# A nanobody against a Paenibacillus carrier domain

The surface covered by this nanobody is made of helices and connecting loops, with aliphatic side chains lying among small polar and acidic ones. It belongs to a carrier domain-containing protein from Paenibacillus, and the sequence shown may be just one domain.

Target: MLRKQPCLERIQNLIHQKIPDYDKQRINANSLLKEIWIQMSSMQMITFVVELEAEFGLELPDELVGNMTGSHLTLSDLADLIKSHQECL

Starting nanobody: ELQLVESGGGLVQAGGSLTVSCAASGDISNILYMGWSRQAPGKERELVAEIMNGGTTKYADTVKGRFTISRDNAKNTLYLQMNSLKPEDTAMYYCAAATRVGGRFREHWGQGTQVTVSG

This is the structural model for those sequences.
């Protein structure tokens, strides 16, 4: 049986790479995307989006990317969107 | 095409105030964020302040409490109000914007406006 990481876990790892000083344990399914983004510079945020899209082989909607700091989406919501287009748990 | 034009730079004494502006024109509907960066001679360009499309602002630690970024959406103009200016604030100040269209990020820069703080 192939071992697959949950989508959420893969997303968490990418976030930690961008903000390594942030306690990884505080990033969970209920975390608001906007609260994570305020800890990144705009360039870190762009790089994260590019890396996320490459990791999962998808293109996030422009609308979502353009409103990341204003939305109430959680990390779980992002994972669910990715699951609909990707093979991960 | 998105165009960014800075203005309002000049010479000011230490402790003084100055506001720089950036007028955005052209393809402005896809802007994700706008911001100010600065570059002193012989140094790397550094982020000063930025404002996201949702209104969230961020500042470099070196300017917090002294500088205020704001955006007038009706005029498509970005401002940086600089108070309590110090000689180390002397730099060329650049307006920048990032856009995303069809999944592609693009970065746009103005030509800069010089701020010189004497004393």
């Amino acid at each position: 049986m192939l071992r697959k990481q949950p989508c959420l876990e893969r997303i968490q790892n990418l976030i930690h790479q961008k903000i390594p000083d942030y306690d990884k344990q505080r990033i969970n399914a209920n975390s608001l995307l906007k609260e994570i983004w305020i800890q990144m510079s705009s360039m870190q945020m762009i790089t994260f989006v590019v890396e996320l899209e490459a990791e999962f082989g998808l293109e996030l909607p422009d609308e979502l990317v353009g409103n990341m700091t204003g939305s109430h989406l959680t990390l779980s919501d992002l994972a669910d969107l990715i699951k609909s287009h990707q093979e991960c748990l | 095409e998105l165009q960014l034009v800075e203005s309002g730079g000049g010479l000011v004494q230490a402790g003084g105030s100055l506001t720089v502006s950036c007028a955005a024109s052209g393809d402005i509907s896809n802007i994700l964020y706008m911001g100010w960066s600065r570059q002193a001679p012989g140094k790397e360009r550094e982020l000063v302040a930025e404002i996201m499309n949702g209104g969230t602002t961020k500042y470099a630690d070196t300017v917090k409490g002294r500088f205020t970024i704001s955006r007038d959406n009706a005029k498509n103009t970005l401002y940086l109000q600089m108070n309590s200016l110090k000689p180390e604030d002397t730099a060329m100040y650049y307006c920048a914007a990032a856009t995303r269209v069809g999944g592609r990020f693009r970065e746009h820069w103005g030509q800069g406006t010089q701020v010189t703080v004497s004393g």

All structures and binding effects described here are computed, and none has been measured. Residues are numbered sequentially along each chain, without an antibody numbering scheme. Every change is in the binder, and each mutant is built from and compared with the working design, the best so far, which is initially the starting nanobody.

## 1. Positions 50 and 100

According to the prediction, the mutant with glycine in place of Glu50 and tryptophan in place of Arg100 binds far worse than the working design. Glu50, in CDR2, hydrogen-bonds to the side chain and backbone of target Ser42. Arg100, in CDR3, forms salt bridges with target Glu53 and Asp62. Neither replacement offers that chemistry, but the mutant cannot be placed reliably on the target, so this explanation is an inference.

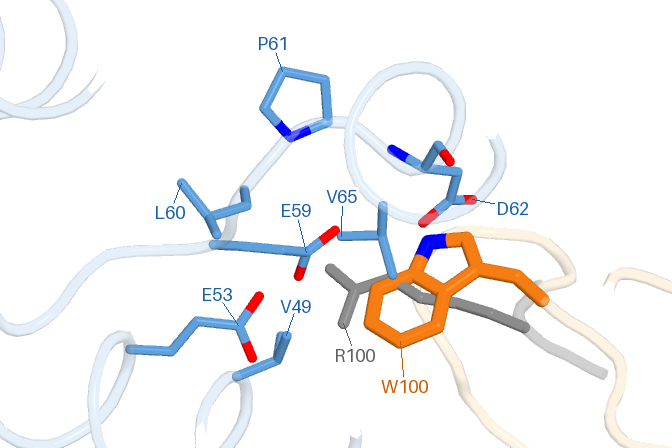
Tryptophan (orange) in place of Arg100 (gray), overlaid on the working design's pose near target Glu53 and Asp62 (blue). Throughout, dashed lines are the polar contacts of just the one model drawn; some don't hold up in repeat predictions, and the text doesn't count them.

## 2. Positions 52, 54 and 100

With tyrosine in place of Met52, serine in place of Gly54 and tyrosine in place of Arg100, modelled binding drops. Met52 rests against target Ser42, Met45 and Thr69, while Gly54 only grazes that threonine. The new contacts are uncertain, though losing the charge at position 100 probably contributes.

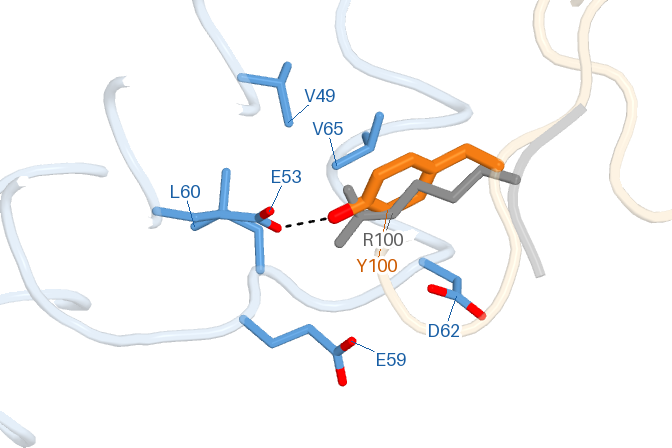
Tyrosine in place of Arg100, with target Glu53, Asp62 and Val65.

## 3. Positions 33, 101 and 105

Serine in place of Tyr33, lysine in place of Val101 and tryptophan in place of Phe105 together likely leave binding about the same, the model says. Tyr33 lies against target Ser42 and Ile46, whereas serine hydrogen-bonds to Ser42. Phe105 covers target Ile46, Val49, Val50 and Val65, and tryptophan retains all but Val50, suggesting that this hydrophobic patch accepts another large ring. Position 101 stays peripheral, and binder Lys58 loses its hydrogen bond to the backbone of target Met40. The changes are not kept.

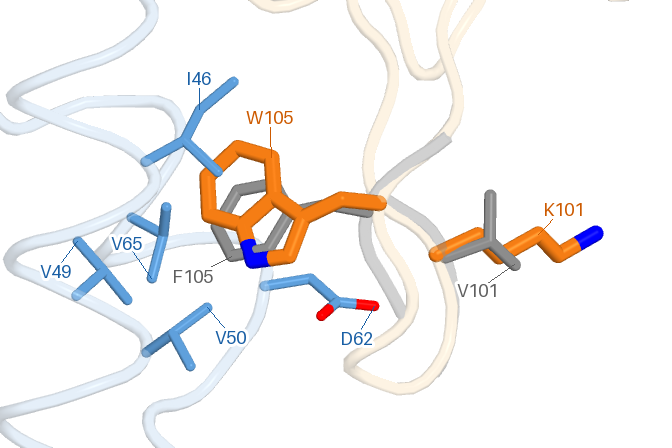
Tryptophan in place of Phe105 and lysine in place of Val101, with target Ile46, Val49, Asp62 and Val65.

## 4. Positions 33, 103 and 105

With histidine in place of Tyr33, alanine in place of Gly103 and tyrosine in place of Phe105, the binder is predicted to grip the target far worse. The backbone of Gly103 hydrogen-bonds to target Asp62. An added methyl group might distort this loop, and tyrosine might push a hydroxyl into the hydrophobic patch, but no dependable structure settles the cause.

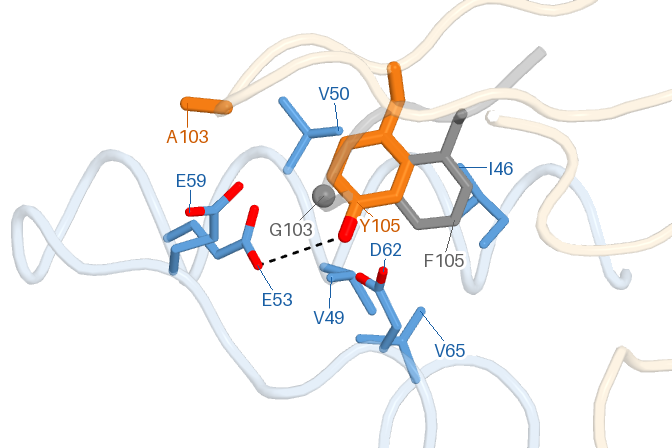
Tyrosine in place of Phe105 and alanine in place of Gly103, with target Val49, Val50 and Asp62.

## 5. Positions 32, 52 and 100

Once phenylalanine stands in place of Leu32, aspartate in place of Met52 and tyrosine in place of Arg100, the computed interaction is undermined. Leu32, in CDR1, sits against target Val65 and Gly66. The mutant's arrangement is unresolved, leaving crowding there, a new charge at position 52 and the missing arginine as possible causes.

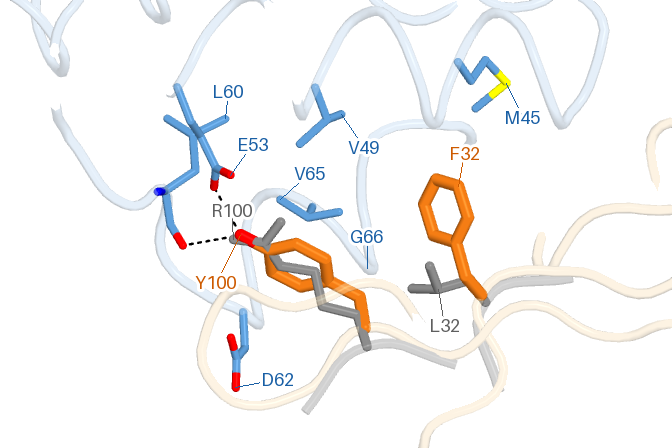
Tyrosine in place of Arg100 and phenylalanine in place of Leu32, with target Glu53, Asp62, Val65 and Gly66.

## 6. Positions 32 and 53

Introduce isoleucine in place of Leu32 and serine in place of Asn53, and predicted binding shows no real shift. Isoleucine keeps the contact with target Gly66 but gives up Val65. Serine hydrogen-bonds to the backbone of Gly66, which asparagine hardly reaches. Gain and loss may cancel, and the working design stays as it is.

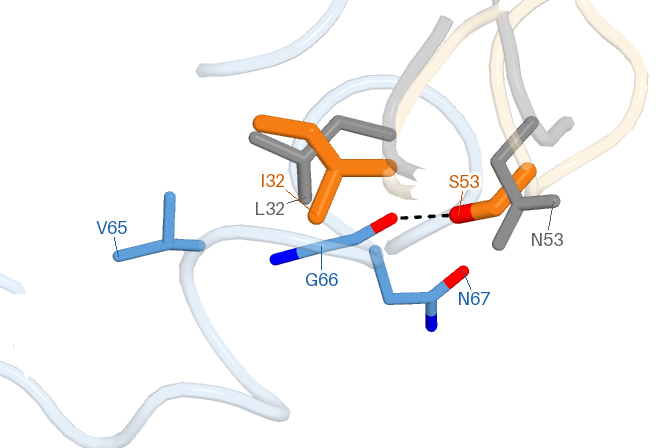
Isoleucine in place of Leu32 and serine in place of Asn53, with target Val65, Gly66 and Asn67.

## 7. Positions 50, 54 and 105

The mutant with phenylalanine in place of Glu50, serine in place of Gly54 and isoleucine in place of Phe105 is predicted to bind far worse. Its geometry is uncertain. A phenyl ring cannot reproduce glutamate's hydrogen bonds to target Ser42, however, and isoleucine may cover the hydrophobic patch less fully.

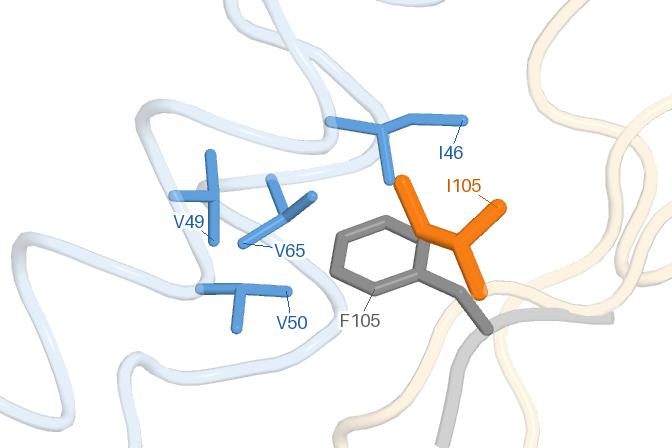
Isoleucine in place of Phe105, overlaid on the working design's pose near target Ile46, Val49, Val50 and Val65.

## 8. Positions 33, 52 and 100

Aspartate is tried in place of Tyr33, leucine in place of Met52 and histidine in place of Arg100; modelled binding drops sharply. No trustworthy complex emerges. Histidine, short and mostly neutral, seems ill suited to bridging the target's acids, and aspartate removes a packing ring from CDR1.

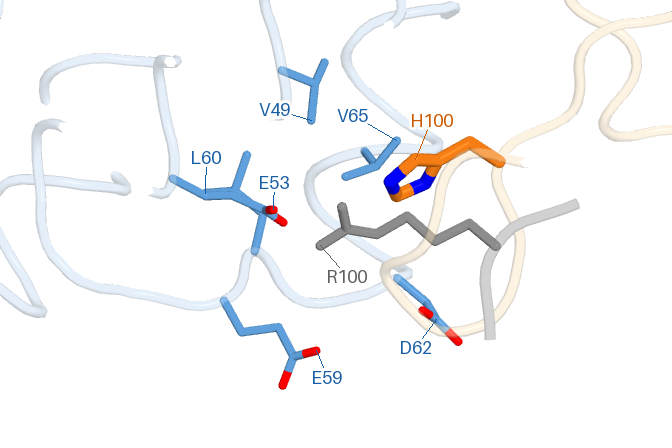
Histidine in place of Arg100, with target Glu53, Leu60 and Asp62.

## 9. Positions 32 and 50

From what the model says, phenylalanine in place of Leu32 with threonine in place of Glu50 likely diminishes binding. Threonine can hydrogen-bond but may be too short to reach target Ser42. With the new contacts unknown, its effect cannot be separated from that of the bulkier residue at position 32.

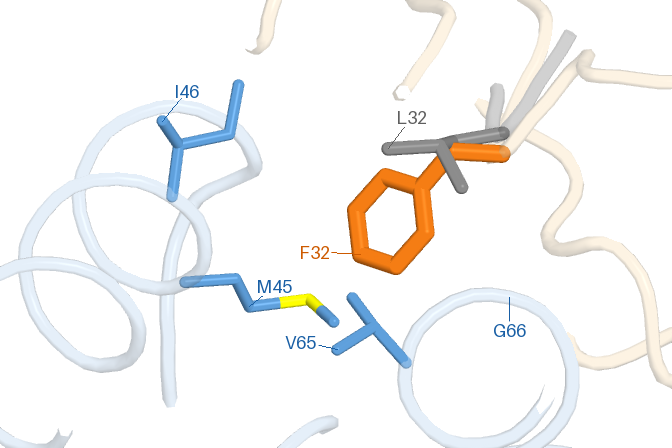
Phenylalanine in place of Leu32, with target Met45, Ile46, Val65 and Gly66.

## 10. Positions 33 and 100

With serine in place of Tyr33 and lysine in place of Arg100, the expected grip is far weaker. The same serine is tolerated in mutant 3, albeit in different company, so suspicion falls on lysine. Besides pairing with the acids, Arg100 hydrogen-bonds to the backbone of target Leu60 and leans on Val65. Although lysine's placement is unknown, charge alone may not replace arginine's broad, flat array of hydrogen-bond donors.

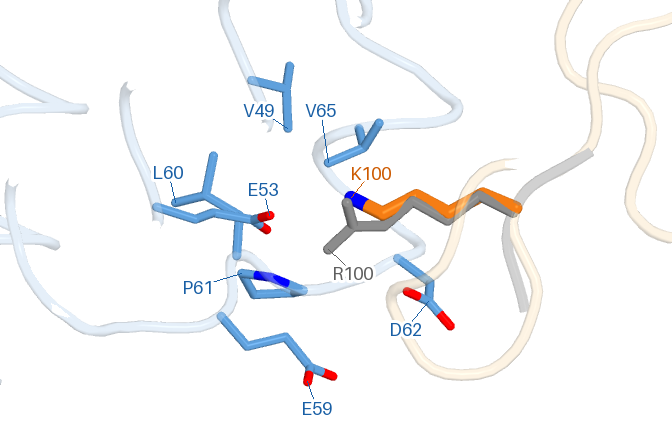
Lysine in place of Arg100, overlaid on the working design's pose near target Glu53, Leu60 and Asp62.

## 11. Positions 50 and 100

Once glutamine is in place of Glu50 and serine in place of Arg100, the predicted interaction is severely undermined. Glutamine preserves glutamate's length without its charge, while serine has neither arginine's reach nor its charge. Both polar attachments may suffer, though the model gives no reliable view of them.

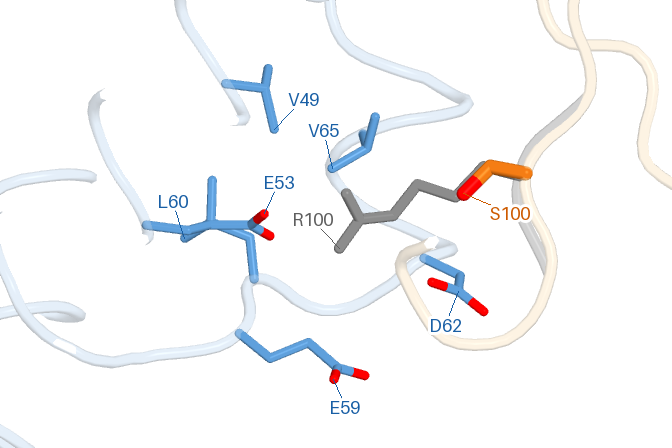
Serine in place of Arg100, overlaid on the working design's pose near target Glu53 and Asp62.

## 12. Positions 33, 50 and 105

Introducing alanine in place of Tyr33, aspartate in place of Glu50 and valine in place of Phe105 brings a decline in computed binding. Each side chain shrinks, plausibly withdrawing from target Ser42 or the hydrophobic patch, but the resulting contacts are undetermined.

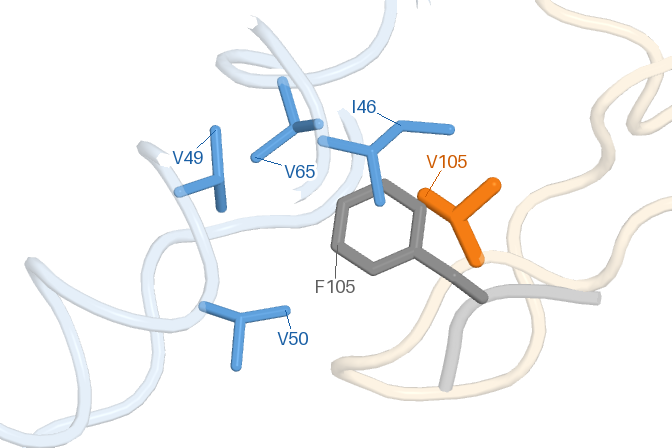
Valine in place of Phe105, overlaid on the working design's pose near target Ile46, Val49, Val50 and Val65.

## 13. Positions 53, 56 and 101

According to the prediction, the mutant with serine in place of Asn53, isoleucine in place of Thr56 and alanine in place of Val101 binds better. Thr56 only brushes target Ile38 and Thr69, whereas the larger, nonpolar isoleucine settles against both. Ser53 adds hydrogen bonding to target Thr69, and position 101 still scarcely meets target Asp62. The gain probably comes from CDR2, although no change is isolated. This mutant becomes the working design.

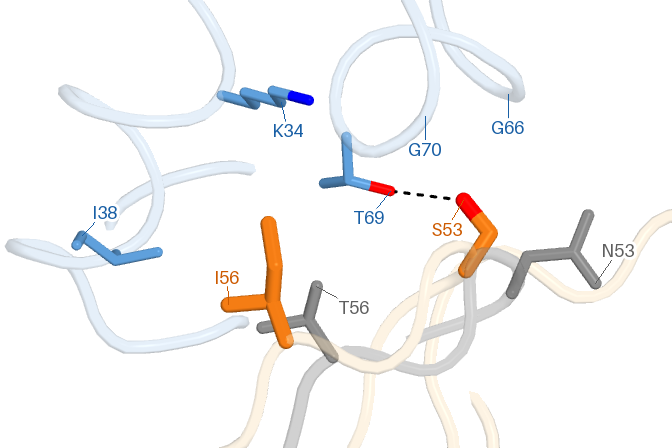
Serine in place of Asn53 and isoleucine in place of Thr56, with target Ile38, Gly66 and Thr69.

## 14. Positions 100, 102 and 105

Leucine is tried in place of Arg100, asparagine in place of Gly102 and valine in place of Phe105; binding falls steeply in the model. The mutant has no well-defined placement. Leucine cannot form salt bridges, valine offers less packing surface, and asparagine may disturb the backbone hydrogen bond from Gly102 to target Asp62.

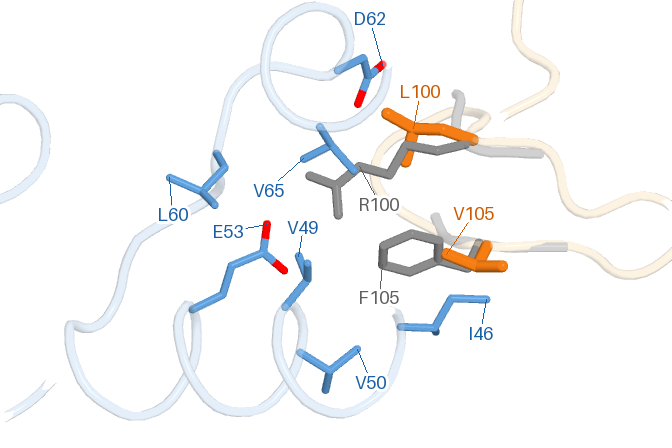
Leucine in place of Arg100 and valine in place of Phe105, overlaid on the working design's pose near target Val49, Glu53 and Asp62.

## 15. Positions 32 and 52

The model indicates that isoleucine in place of Leu32 with serine in place of Met52 likely enhances binding greatly. Position 32 shifts from target Val65 and Gly66 to Ile46. Met52 in the working design packs only against target Thr69, and serine keeps that contact while adding a hydrogen bond. Binder Ile56 also gains contact with target Trp37, perhaps because the smaller serine lets CDR2 settle closer. Ile32 brings no net gain in mutant 6, which hints at a role for Ser52 without isolating it. Both changes are carried forward.

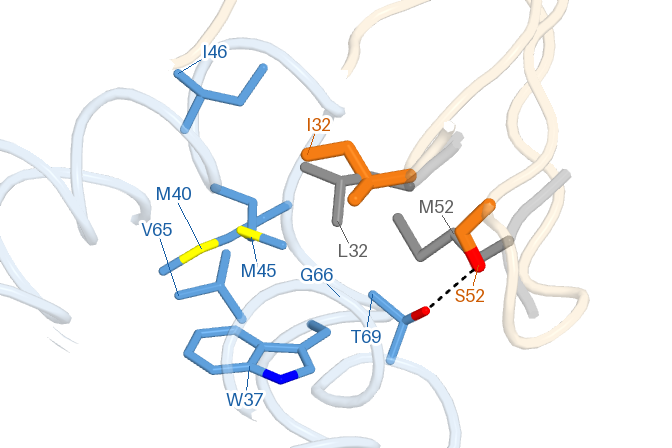
Isoleucine in place of Leu32 and serine in place of Met52, with target Trp37, Ile46 and Thr69.

## 16. Positions 100 and 101

With tryptophan in place of Arg100 and valine in place of Ala101, the binder is predicted to grip far worse. Valine merely restores the starting residue at a marginal contact with target Asp62. Loss of the arginine network is therefore the likelier cause, even without a dependable structure.

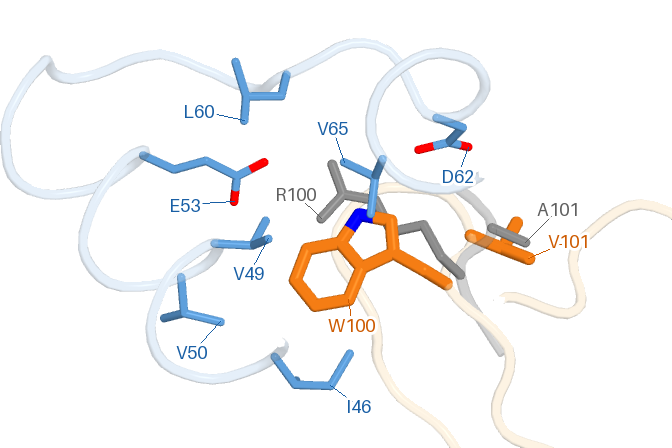
Tryptophan in place of Arg100 and valine in place of Ala101, with target Glu53, Asp62 and Val65.

## 17. Positions 32, 100 and 105

Once valine is in place of Ile32, tryptophan in place of Arg100 and tyrosine in place of Phe105, the computed interaction is greatly weakened. The new contacts cannot be assigned. Tryptophan again removes the charge facing the target's acids, and the other changes may impair packing around target Ile46.

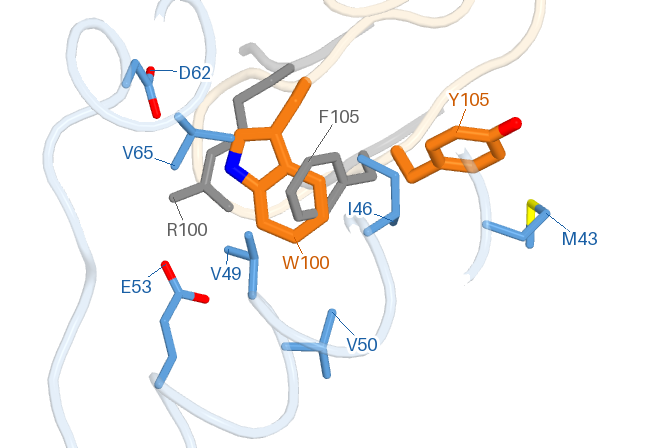
Tryptophan in place of Arg100 and tyrosine in place of Phe105, with target Ile46, Glu53 and Asp62.

## 18. Positions 32, 50 and 58

Introduce glutamine in place of Ile32, aspartate in place of Glu50 and isoleucine in place of Lys58, and predicted binding declines steeply. Lys58 hydrogen-bonds to the backbone of target Ile38, which an isoleucine side chain cannot do. Aspartate may fall short of target Ser42, and polar glutamine may suit target Ile46 poorly. The structure is too uncertain to distinguish these explanations.

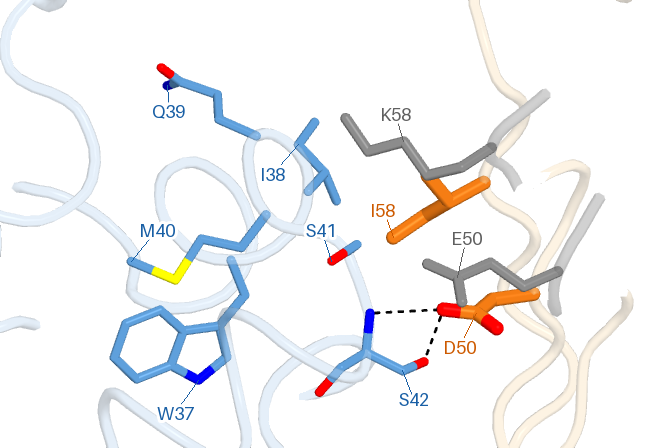
Isoleucine in place of Lys58 and aspartate in place of Glu50, with target Ile38, Met40 and Ser42.

## What the target asks of a binder

The best design overall is mutant 15, which carries Ile32, Ser52, Ser53, Ile56 and Ala101. It is predicted to bind far better than the start, and its interface is modelled with moderate confidence.

Final nanobody: ELQLVESGGGLVQAGGSLTVSCAASGDISNIIYMGWSRQAPGKERELVAEISSGGITKYADTVKGRFTISRDNAKNTLYLQMNSLKPEDTAMYYCAAATRAGGRFREHWGQGTQVTVSG

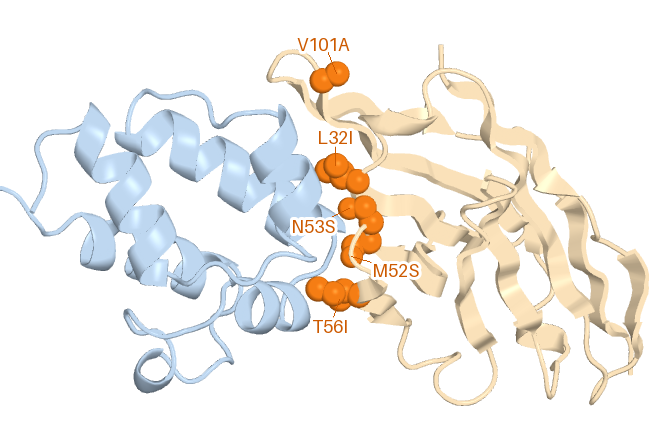
The final complex, with the target pale blue, the binder pale orange and side chains that differ from the start as orange spheres.

In CDR3, the predictions favor arginine at position 100, facing target Glu53, Asp62 and the Leu60 backbone. They also favor keeping Gly102 and Gly103, whose backbones bond to target Asp62, and a large hydrophobic ring at position 105 over target Ile46, Val49, Val50 and Val65. Position 101 appears permissive.

In and around CDR2, they favor Glu50 for target Ser42 and Lys58 for the backbone of target Ile38. Small hydroxyl side chains suit positions 52 and 53, which in the final model bond to target Thr69 and the Gly66 backbone, respectively. Nonpolar Ile56 fits against target Trp37, Ile38 and Thr69. In CDR1, Ile32 meets target Ile46, while Tyr33 rests on target Ser42 and Met45.

The predictions disfavor replacing Arg100, even with lysine, replacing Glu50, even with aspartate or glutamine, and putting tyrosine or a smaller aliphatic residue at position 105. Every mutant combines several changes, so these preferences are inferred from recurring patterns.